# Editing a minibinder against a phage tail terminator family protein

The target is a phage tail terminator family protein from Phascolarctobacterium.

Target sequence: MLSVIDIIRALSLLIEEKFPDFPVVDRDLTEGFPRPCYFIDVEGLVTENLTNRLIKETADIEISFFAEDIYEGFLRLLEVNSELVAALTEPLPITDMNGETVAHVVFNDVRTEIIKADKSLTFSMTTELIQGVPDGDTHPLIDTVEFEVGVNK

Starting binder: MSKKEEKEEVTAEMIIRFFYTEDGKEKKIELKLSATVKLKDLDKAIKKLKKKALNFFQQVNTFNKGGIEFSDKSLEQIKKIAKELLLLN

Backbone model:
């Protein structure tokens, strides 16, 4: 069963590949962050039934980068911003523990903010996970799919 | 009076239908998502709905956990729809 944890893992793998100069840290640190670093936080976790067969889990995800507290750290954050925004325009593969891709996730409304004085960069996005749930002893075999987008007054 | 004129809103809708046969009768699973917006925001609303549809179709492999299976024909339809959604701006 897919969960928000699998999305966090996929995001961490992407960041580790592209930005090895930013190690991950635990967000529960009570004293200043080591620099450079990043962490991922999840807010607004909501689960709802779409049907008796489908559930939707919606999450707000925030990724924070902290660069070295020097001018070059700010310049590095500009590069991270451009590269990660570009990467997130494409579906993100979600892998299981064996490394097998089991789904792709598309992010909605990626927003970024750089605070130059703080040498910090934050990515904010919303994602939706949709998964099947059993409905007793029924096992539909879908043979035809229709998709429409339209406008009504 | 002018407040009635400010209600010039349109509804953009996305509809996904999965058809199957059970006990000799055609049945469907239908999802409808909509957004009611002012006409000036319609293009943005349609783009958002298409992104939601793409995300939905990128996750259909997880539906087997709920006992929903897809024939080879339906999987090809889904791949075609997802490809078209990726190409739209």
């Amino acid at each position: 069963m897919l969960s928000v944890i699998d999305i966090i893992r996929a995001l961490s793998l992407l960041i580790e590949e592209k930005f090895p100069d930013f190690p991950v840290v635990d967000r529960d640190l009570t004293e200043g962050f080591p620099r450079p670093c990043y962490f991922i936080d999840v807010e607004g976790l909501v689960t709802e039934n779409l049907t008796n067969r489908l559930i939707k889990e919606t999450a707000d995800i925030e990724i924070s980068f902290f660069a070295e507290d020097i001018y070059e750290g700010f310049l590095r954050l500009l590069e991270v911003n451009s590269e990660l925004v570009a990467a997130l325009t494409e579906p993100l593969p979600i892998t299981d523990m064996n490394g097998e891709t089991v789904a792709h996730v598309v992010f909605n409304d990626v927003r970024t903010e750089i605070i130059k004085a703080d040498k910090s960069l934050t990515f904010s996005m919303t994602t939706e996970l949709i998964q099947g749930v059993p409905d007793g002893d029924t096992h539909p075999l879908i043979d035809t799919v229709e998709f429409e987008v339209g406008v009504n007054k | 009076m002018s407040k009635k004129e400010e209600k010039e809103e349109v509804t953009a809708e996305m509809i996904i239908r999965f058809f199957y046969t059970e006990d000799g009768k055609e049945k469907k699973i239908e999802l409808k998502l909509s957004a009611t917006v002012k006409l000036k925001d319609l293009d943005k609303a349609i783009k958002k709905l298409k992104k939601k549809a793409l995300n939905f179709f990128q996750q259909v492999n997880t539906f087997n956990k709920g006992g929903i299976e897809f024939s080879d024909k339906s999987l090809e339809q889904i791949k075609k729809i997802a490809k078209e959604l990726l190409l739209l701006n």

All structures and binding outcomes here are computed predictions, not experimental measurements.

## Round 1: A53H + N55M

In the binder's second helix, Ala53 touches target Phe147, and Asn55 hydrogen-bonds to the backbone of target Val106 and Glu128. Would you expect A53H + N55M to destabilise the complex?

Prediction: Yes, greatly. His53 still meets target Phe147, but Met55 offers only packing. The lost hydrogen bonds, or crowding at position 53, may be responsible.

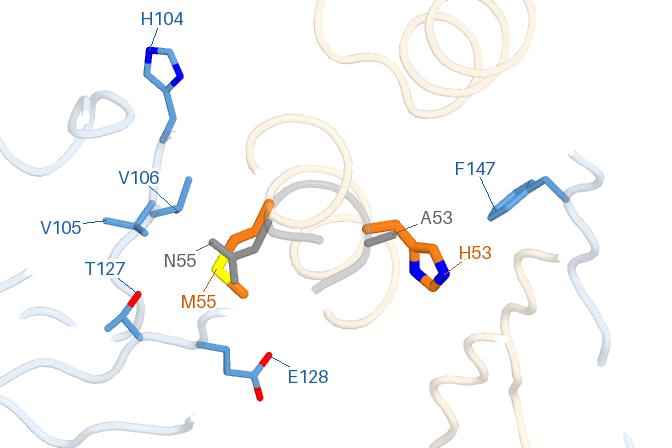
N55M + A53H near target Val106, Glu128 and Phe147, with old side chains gray, new ones orange and target residues blue. Dashes in these pictures mark polar contacts in a single prediction; the text goes by what most predictions agree on, which may be fewer bonds.

## Round 2: K52R + S71T

The binder's helical Lys52 forms a salt bridge with target Glu128; its loop residue Ser71 hydrogen-bonds to target Ile142 and Asp143. How would you characterise binding after K52R + S71T?

Prediction: Improved, and this becomes the parent sequence. Arg52 keeps the bridge, despite nearby target Lys56. Thr71 keeps the bonds and adds packing against target Leu141 and Asp143, so its extra methyl group may help.

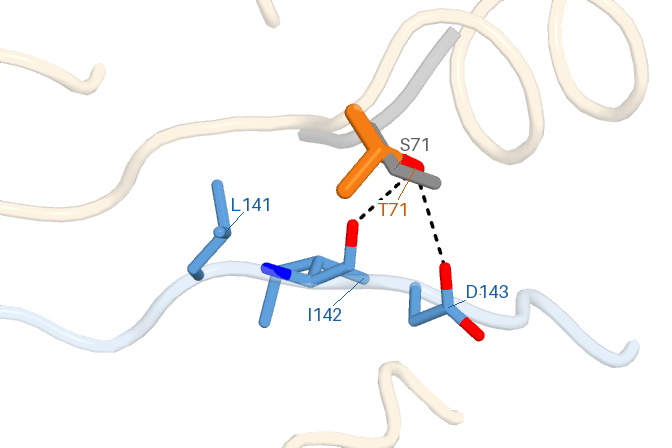
S71T beside target Leu141, Ile142 and Asp143.

## Round 3: Y20F + Q59F

Tyr20, on the binder's first strand, rests against target Pro140 and Ile142. Helical Gln59 bonds to the backbone of target Glu128 and Ile130. Is binding impaired by Y20F + Q59F?

Prediction: Yes, severely, and the binder cannot be placed reliably. Phenylalanine cannot supply glutamine's side-chain hydrogen bonds, a plausible cause.

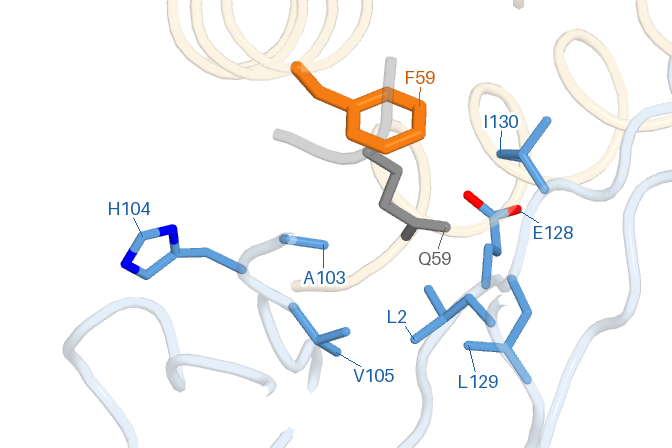
Q59F overlaid on the parent's pose, near target Glu128 and Ile130.

## Round 4: E13H + K48Y + F63Y + K73R

Binder Glu13 pairs backbones with target Gly150, and Phe63 touches target Leu54 and Ile130. Binder Lys48 and Lys73 bridge to target Asp109 and Asp143, respectively. Would this variant bind less well than the parent sequence?

Prediction: Yes, less well. Most contacts survive, and His13 and Arg73 add hydrogen bonds. Tyr48, however, trades a salt bridge for packing against target Asn108, possibly a poor exchange.

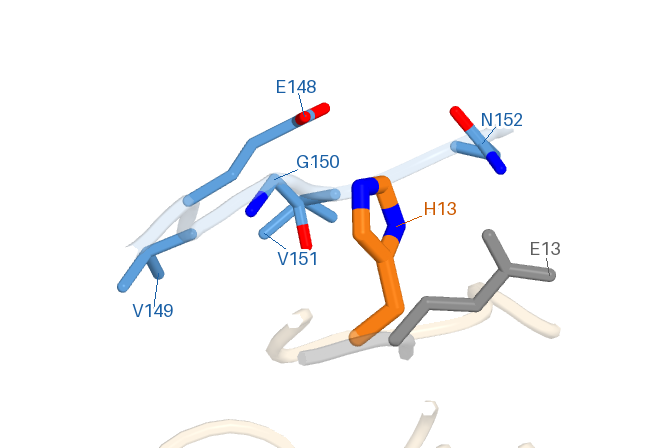
E13H beside target Gly150.

## Round 5: K51R + N55S + E69R + F70Y

The binder's helical Lys51 and Asn55 contact target Val106; its loop residues Glu69 and Phe70 engage target Ile142. How do these edits affect recognition?

Prediction: Recognition suffers. Both arginines gain hydrogen bonds to the target backbone, and Tyr70 retains its packing. Ser55, probably too short, loses asparagine's bonds, which may outweigh the gains.

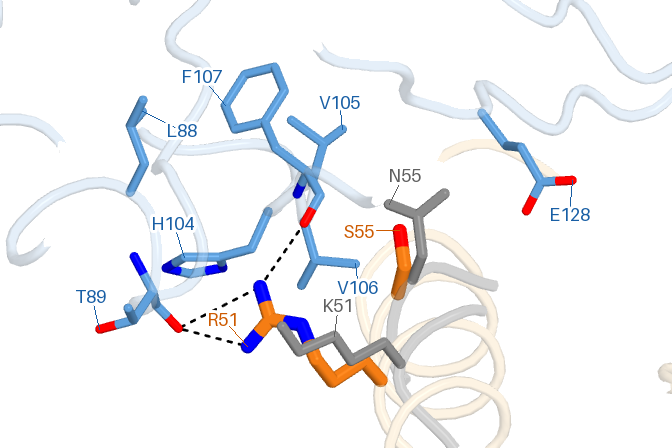
N55S + K51R near target Thr89, Val106 and Phe107.

## Round 6: E22Y + L31K + K51Q + G66E

On the binder's strands, Glu22 touches target Thr138, and Leu31 touches target Leu50 and Leu54. In its second helix, Lys51 meets target Val106 and Gly66 grazes target Arg53. What verdict would you give these edits?

Prediction: Strongly unfavourable, with no dependable bound arrangement. Lys31 may bring charge against the leucines, and Glu66 may not fit where glycine does.

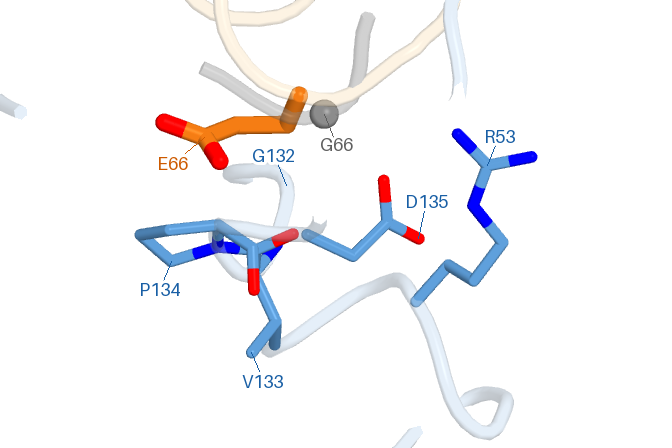
G66E near target Arg53, Gly132 and Pro134.

## Round 7: F18Y

Phe18, on the binder's first strand, lies against target Ile142 and Val145. Would you expect F18Y to destabilise the complex?

Prediction: No, stability likely stays about the same. Tyr18 keeps both contacts, suggesting that the hydroxyl is tolerated. The edit is not carried forward.

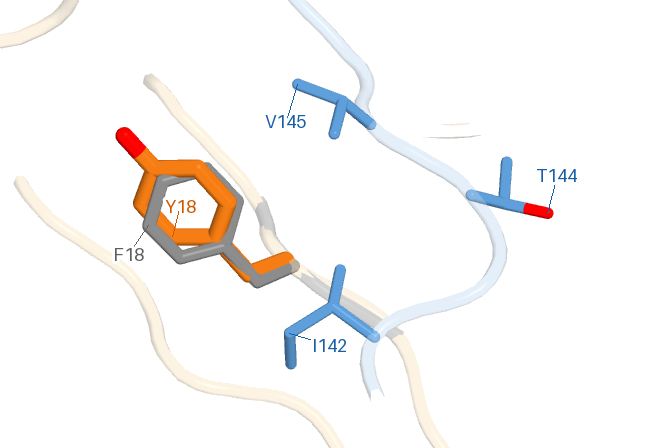
F18Y beside target Ile142 and Val145.

## Round 8: F18D + Q58R + E69T + S74E

Binder Phe18, Glu69 and third-helix Ser74 all engage target Ile142, while Gln58 bonds to target His104. How would you characterise binding after these edits?

Prediction: Greatly impaired, with no trustworthy placement. Asp18 and Glu74 would put negative charge beside a hydrophobic patch and target Asp143, a possible explanation.

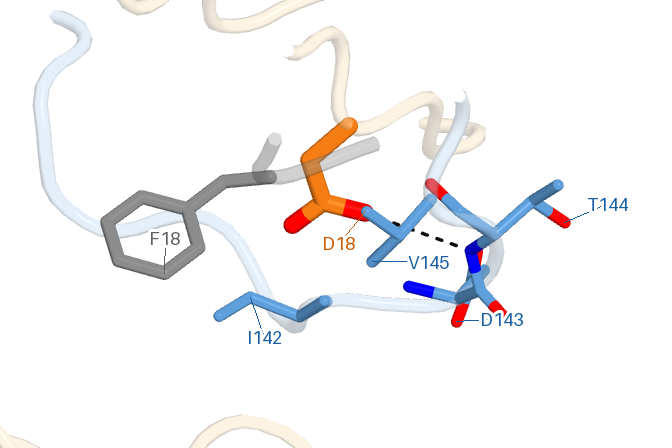
F18D near target Ile142, Asp143 and Val145.

## Round 9: Q58L

Gln58, in the binder's second helix, hydrogen-bonds to both the backbone and side chain of target His104. Is binding impaired by Q58L?

Prediction: Not at all; it is enhanced, and Q58L joins the parent sequence. Leu58 keeps the backbone bond and nestles against target Pro91 and His104. Nonpolar packing on these rings apparently outweighs the lost side-chain bond.

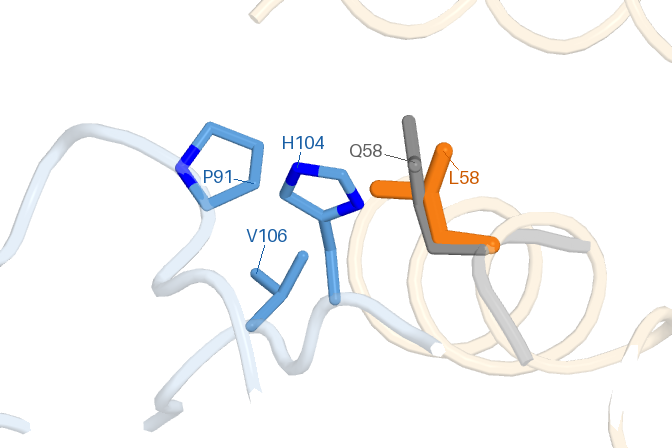
Q58L beside target Pro91 and His104.

## Round 10: I16E + F19Y + A53V + S74G

Binder Ile16 and Ala53 touch target Phe147, Phe19 lies over target Thr144 and Glu146, and Ser74 bonds to target Ile142. Would this variant bind less well than the parent sequence?

Prediction: Yes, far less well. Val53 keeps its contact and Tyr19 adds a bond to target Glu146, but Glu16 and Gly74 hardly reach the target. Their lost contacts probably contribute.

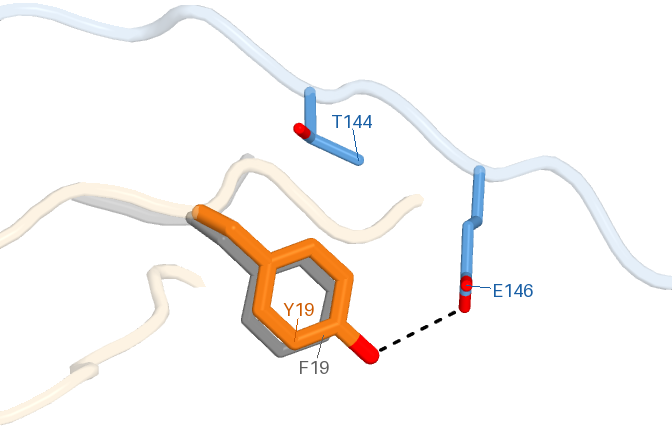
F19Y beside target Thr144 and Glu146.

## Round 11: R52E + T71S

Binder Arg52 bridges to target Glu128, and Thr71 leans on target Leu141 and Asp143. What does R52E + T71S do to recognition?

Prediction: Recognition suffers. Glu52 faces a like charge in target Glu128, while Ser71 keeps the hydrogen bonds without the packing. Either change could explain the decline.

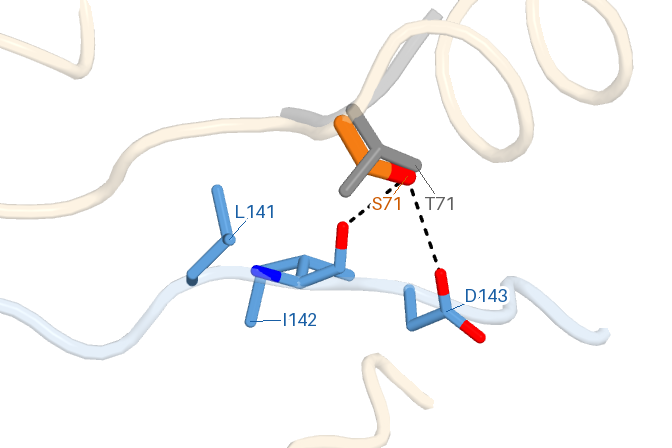
T71S beside target Leu141, Ile142 and Asp143.

## Round 12: F19Y + Y20W + F56W + L58N

The binder's strand residues Phe19 and Tyr20 touch target Glu146 and Pro140, respectively; its helical Phe56 and Leu58 touch target Ile130 and Pro91. What is your verdict on these edits?

Prediction: Unfavourable; binding drops sharply. The larger aromatics keep or add contacts, while Asn58 loses target Pro91 and binder Thr71 loses its bond to target Asp143. The contacts do not readily explain so large a drop.

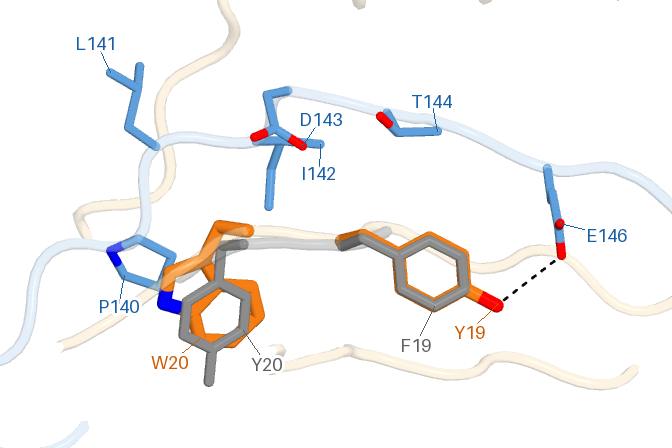
F19Y + Y20W near target Pro140, Ile142 and Glu146.

## Round 13: I16N + F19E + E69M + L85F

Binder Ile16 and third-helix Leu85 contact target Phe147, Phe19 covers target Glu146, and Glu69 pairs backbones with target Pro140 and Ile142. Would you expect these edits to destabilise the complex?

Prediction: Yes, severely, leaving no reliable bound structure. Asn16 may be too polar for target Phe147, and Glu19 may repel target Glu146.

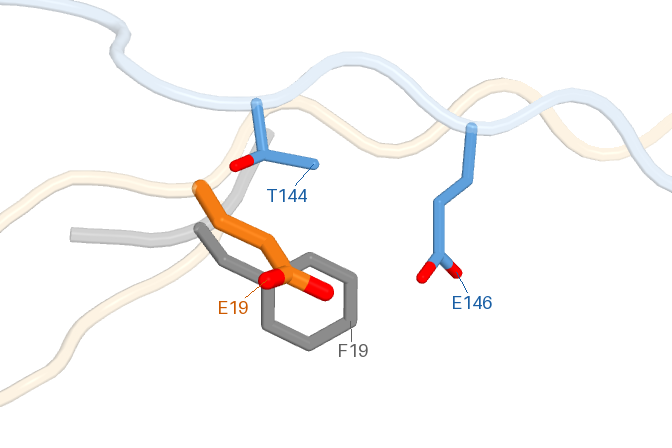
F19E beside target Thr144 and Glu146.

## Round 14: F18M

Binder Phe18 spans target Ile142 and Val145. How would you characterise binding after F18M?

Prediction: Essentially unchanged, and the parent sequence stands. Met18 touches only target Ile142, suggesting that a ring is unnecessary here.

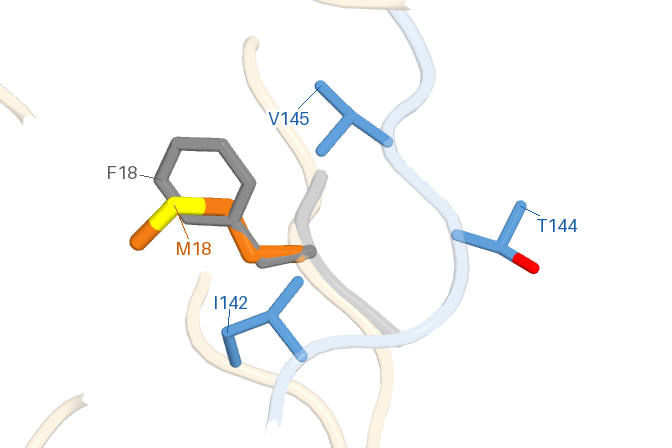
F18M beside target Ile142 and Val145.

## Round 15: I15T + F18M + F19H + L31Y

On the binder's strands, Ile15 pairs backbones with target Glu148, while Phe18, Phe19 and Leu31 touch target Ile142, Glu146 and Leu50, respectively. Is binding impaired by these edits?

Prediction: No, it is enhanced, and all four enter the parent sequence. Those contacts persist, His19 hydrogen-bonds to target Glu146, and binder Ile29 now meets target Arg53 and Leu54. These additions may help, but no single edit can take credit: Tyr19 makes a similar bond in variants that fare poorly.

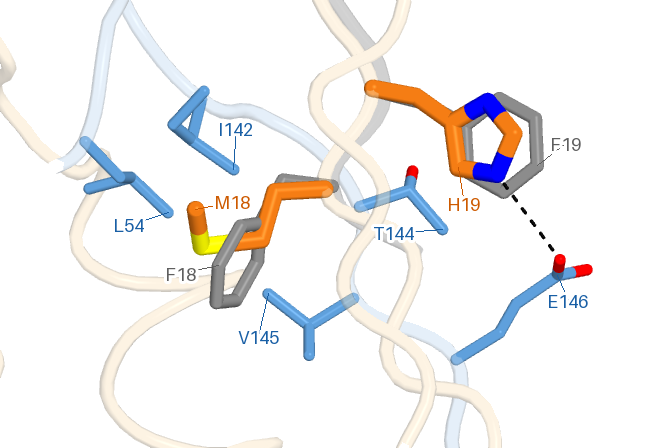
F19H + F18M near target Ile142, Thr144 and Glu146.

## Round 16: Q59D

Binder Gln59 reaches from the second helix to the backbone of target Glu128 and Ile130. Would Q59D bind less well than the parent sequence?

Prediction: Yes, far less well. Asp59 bonds to target His104 instead, and binder Leu58 loses its backbone bond there. Shorter and lacking an amide donor, aspartate apparently cannot replace glutamine as an anchor.

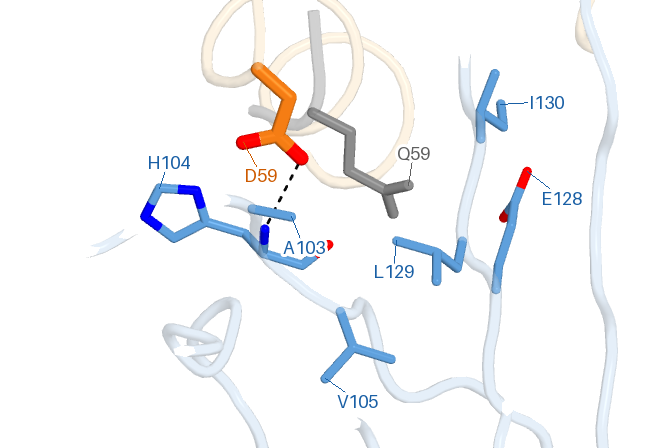
Q59D near target His104, Glu128 and Ile130.

## The final design

The best design comes from round 15 and carries I15T + F18M + F19H + L31Y + K52R + Q58L + S71T. It is predicted to bind far better than the starting binder, with a confidently modelled interface.

Final sequence: MSKKEEKEEVTAEMTIRMHYTEDGKEKKIEYKLSATVKLKDLDKAIKKLKKRALNFFLQVNTFNKGGIEFTDKSLEQIKKIAKELLLLN

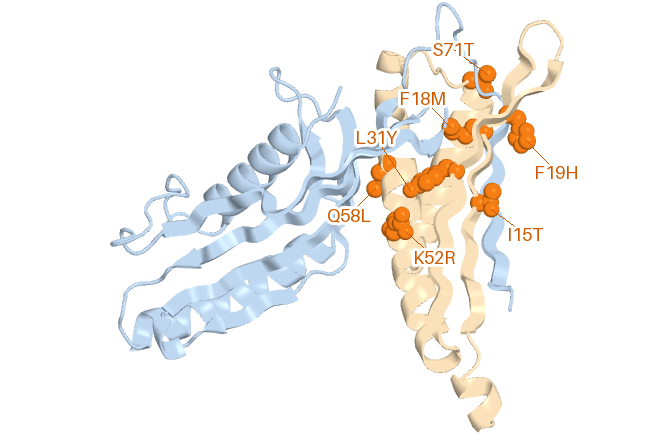
The final complex, with the target pale blue, the binder pale orange and changed side chains as orange spheres.

## What this target wants

The predictions favour a binder whose first strand pairs along target Asp143 to Asn152, with nonpolar residues such as binder Ile16, Ala53 and Leu85 around target Phe147. Beside target Ile142, binder position 18 accepts phenylalanine, tyrosine or methionine.

In the binder's second helix, single edits support leucine at 58 for packing and glutamine at 59 for bonding to the target backbone. Combined edits suggest, less firmly, positive charges at 48 and 52, asparagine at 55, histidine at 19, threonine at 71 and serine at 74.

The predictions argue against aspartate at 59 and, more tentatively, against polar replacements at 16, acids at 18, 19, 52 or 74, and charges at 31 or 66. Added hydrogen bonds do not reliably compensate for lost anchors.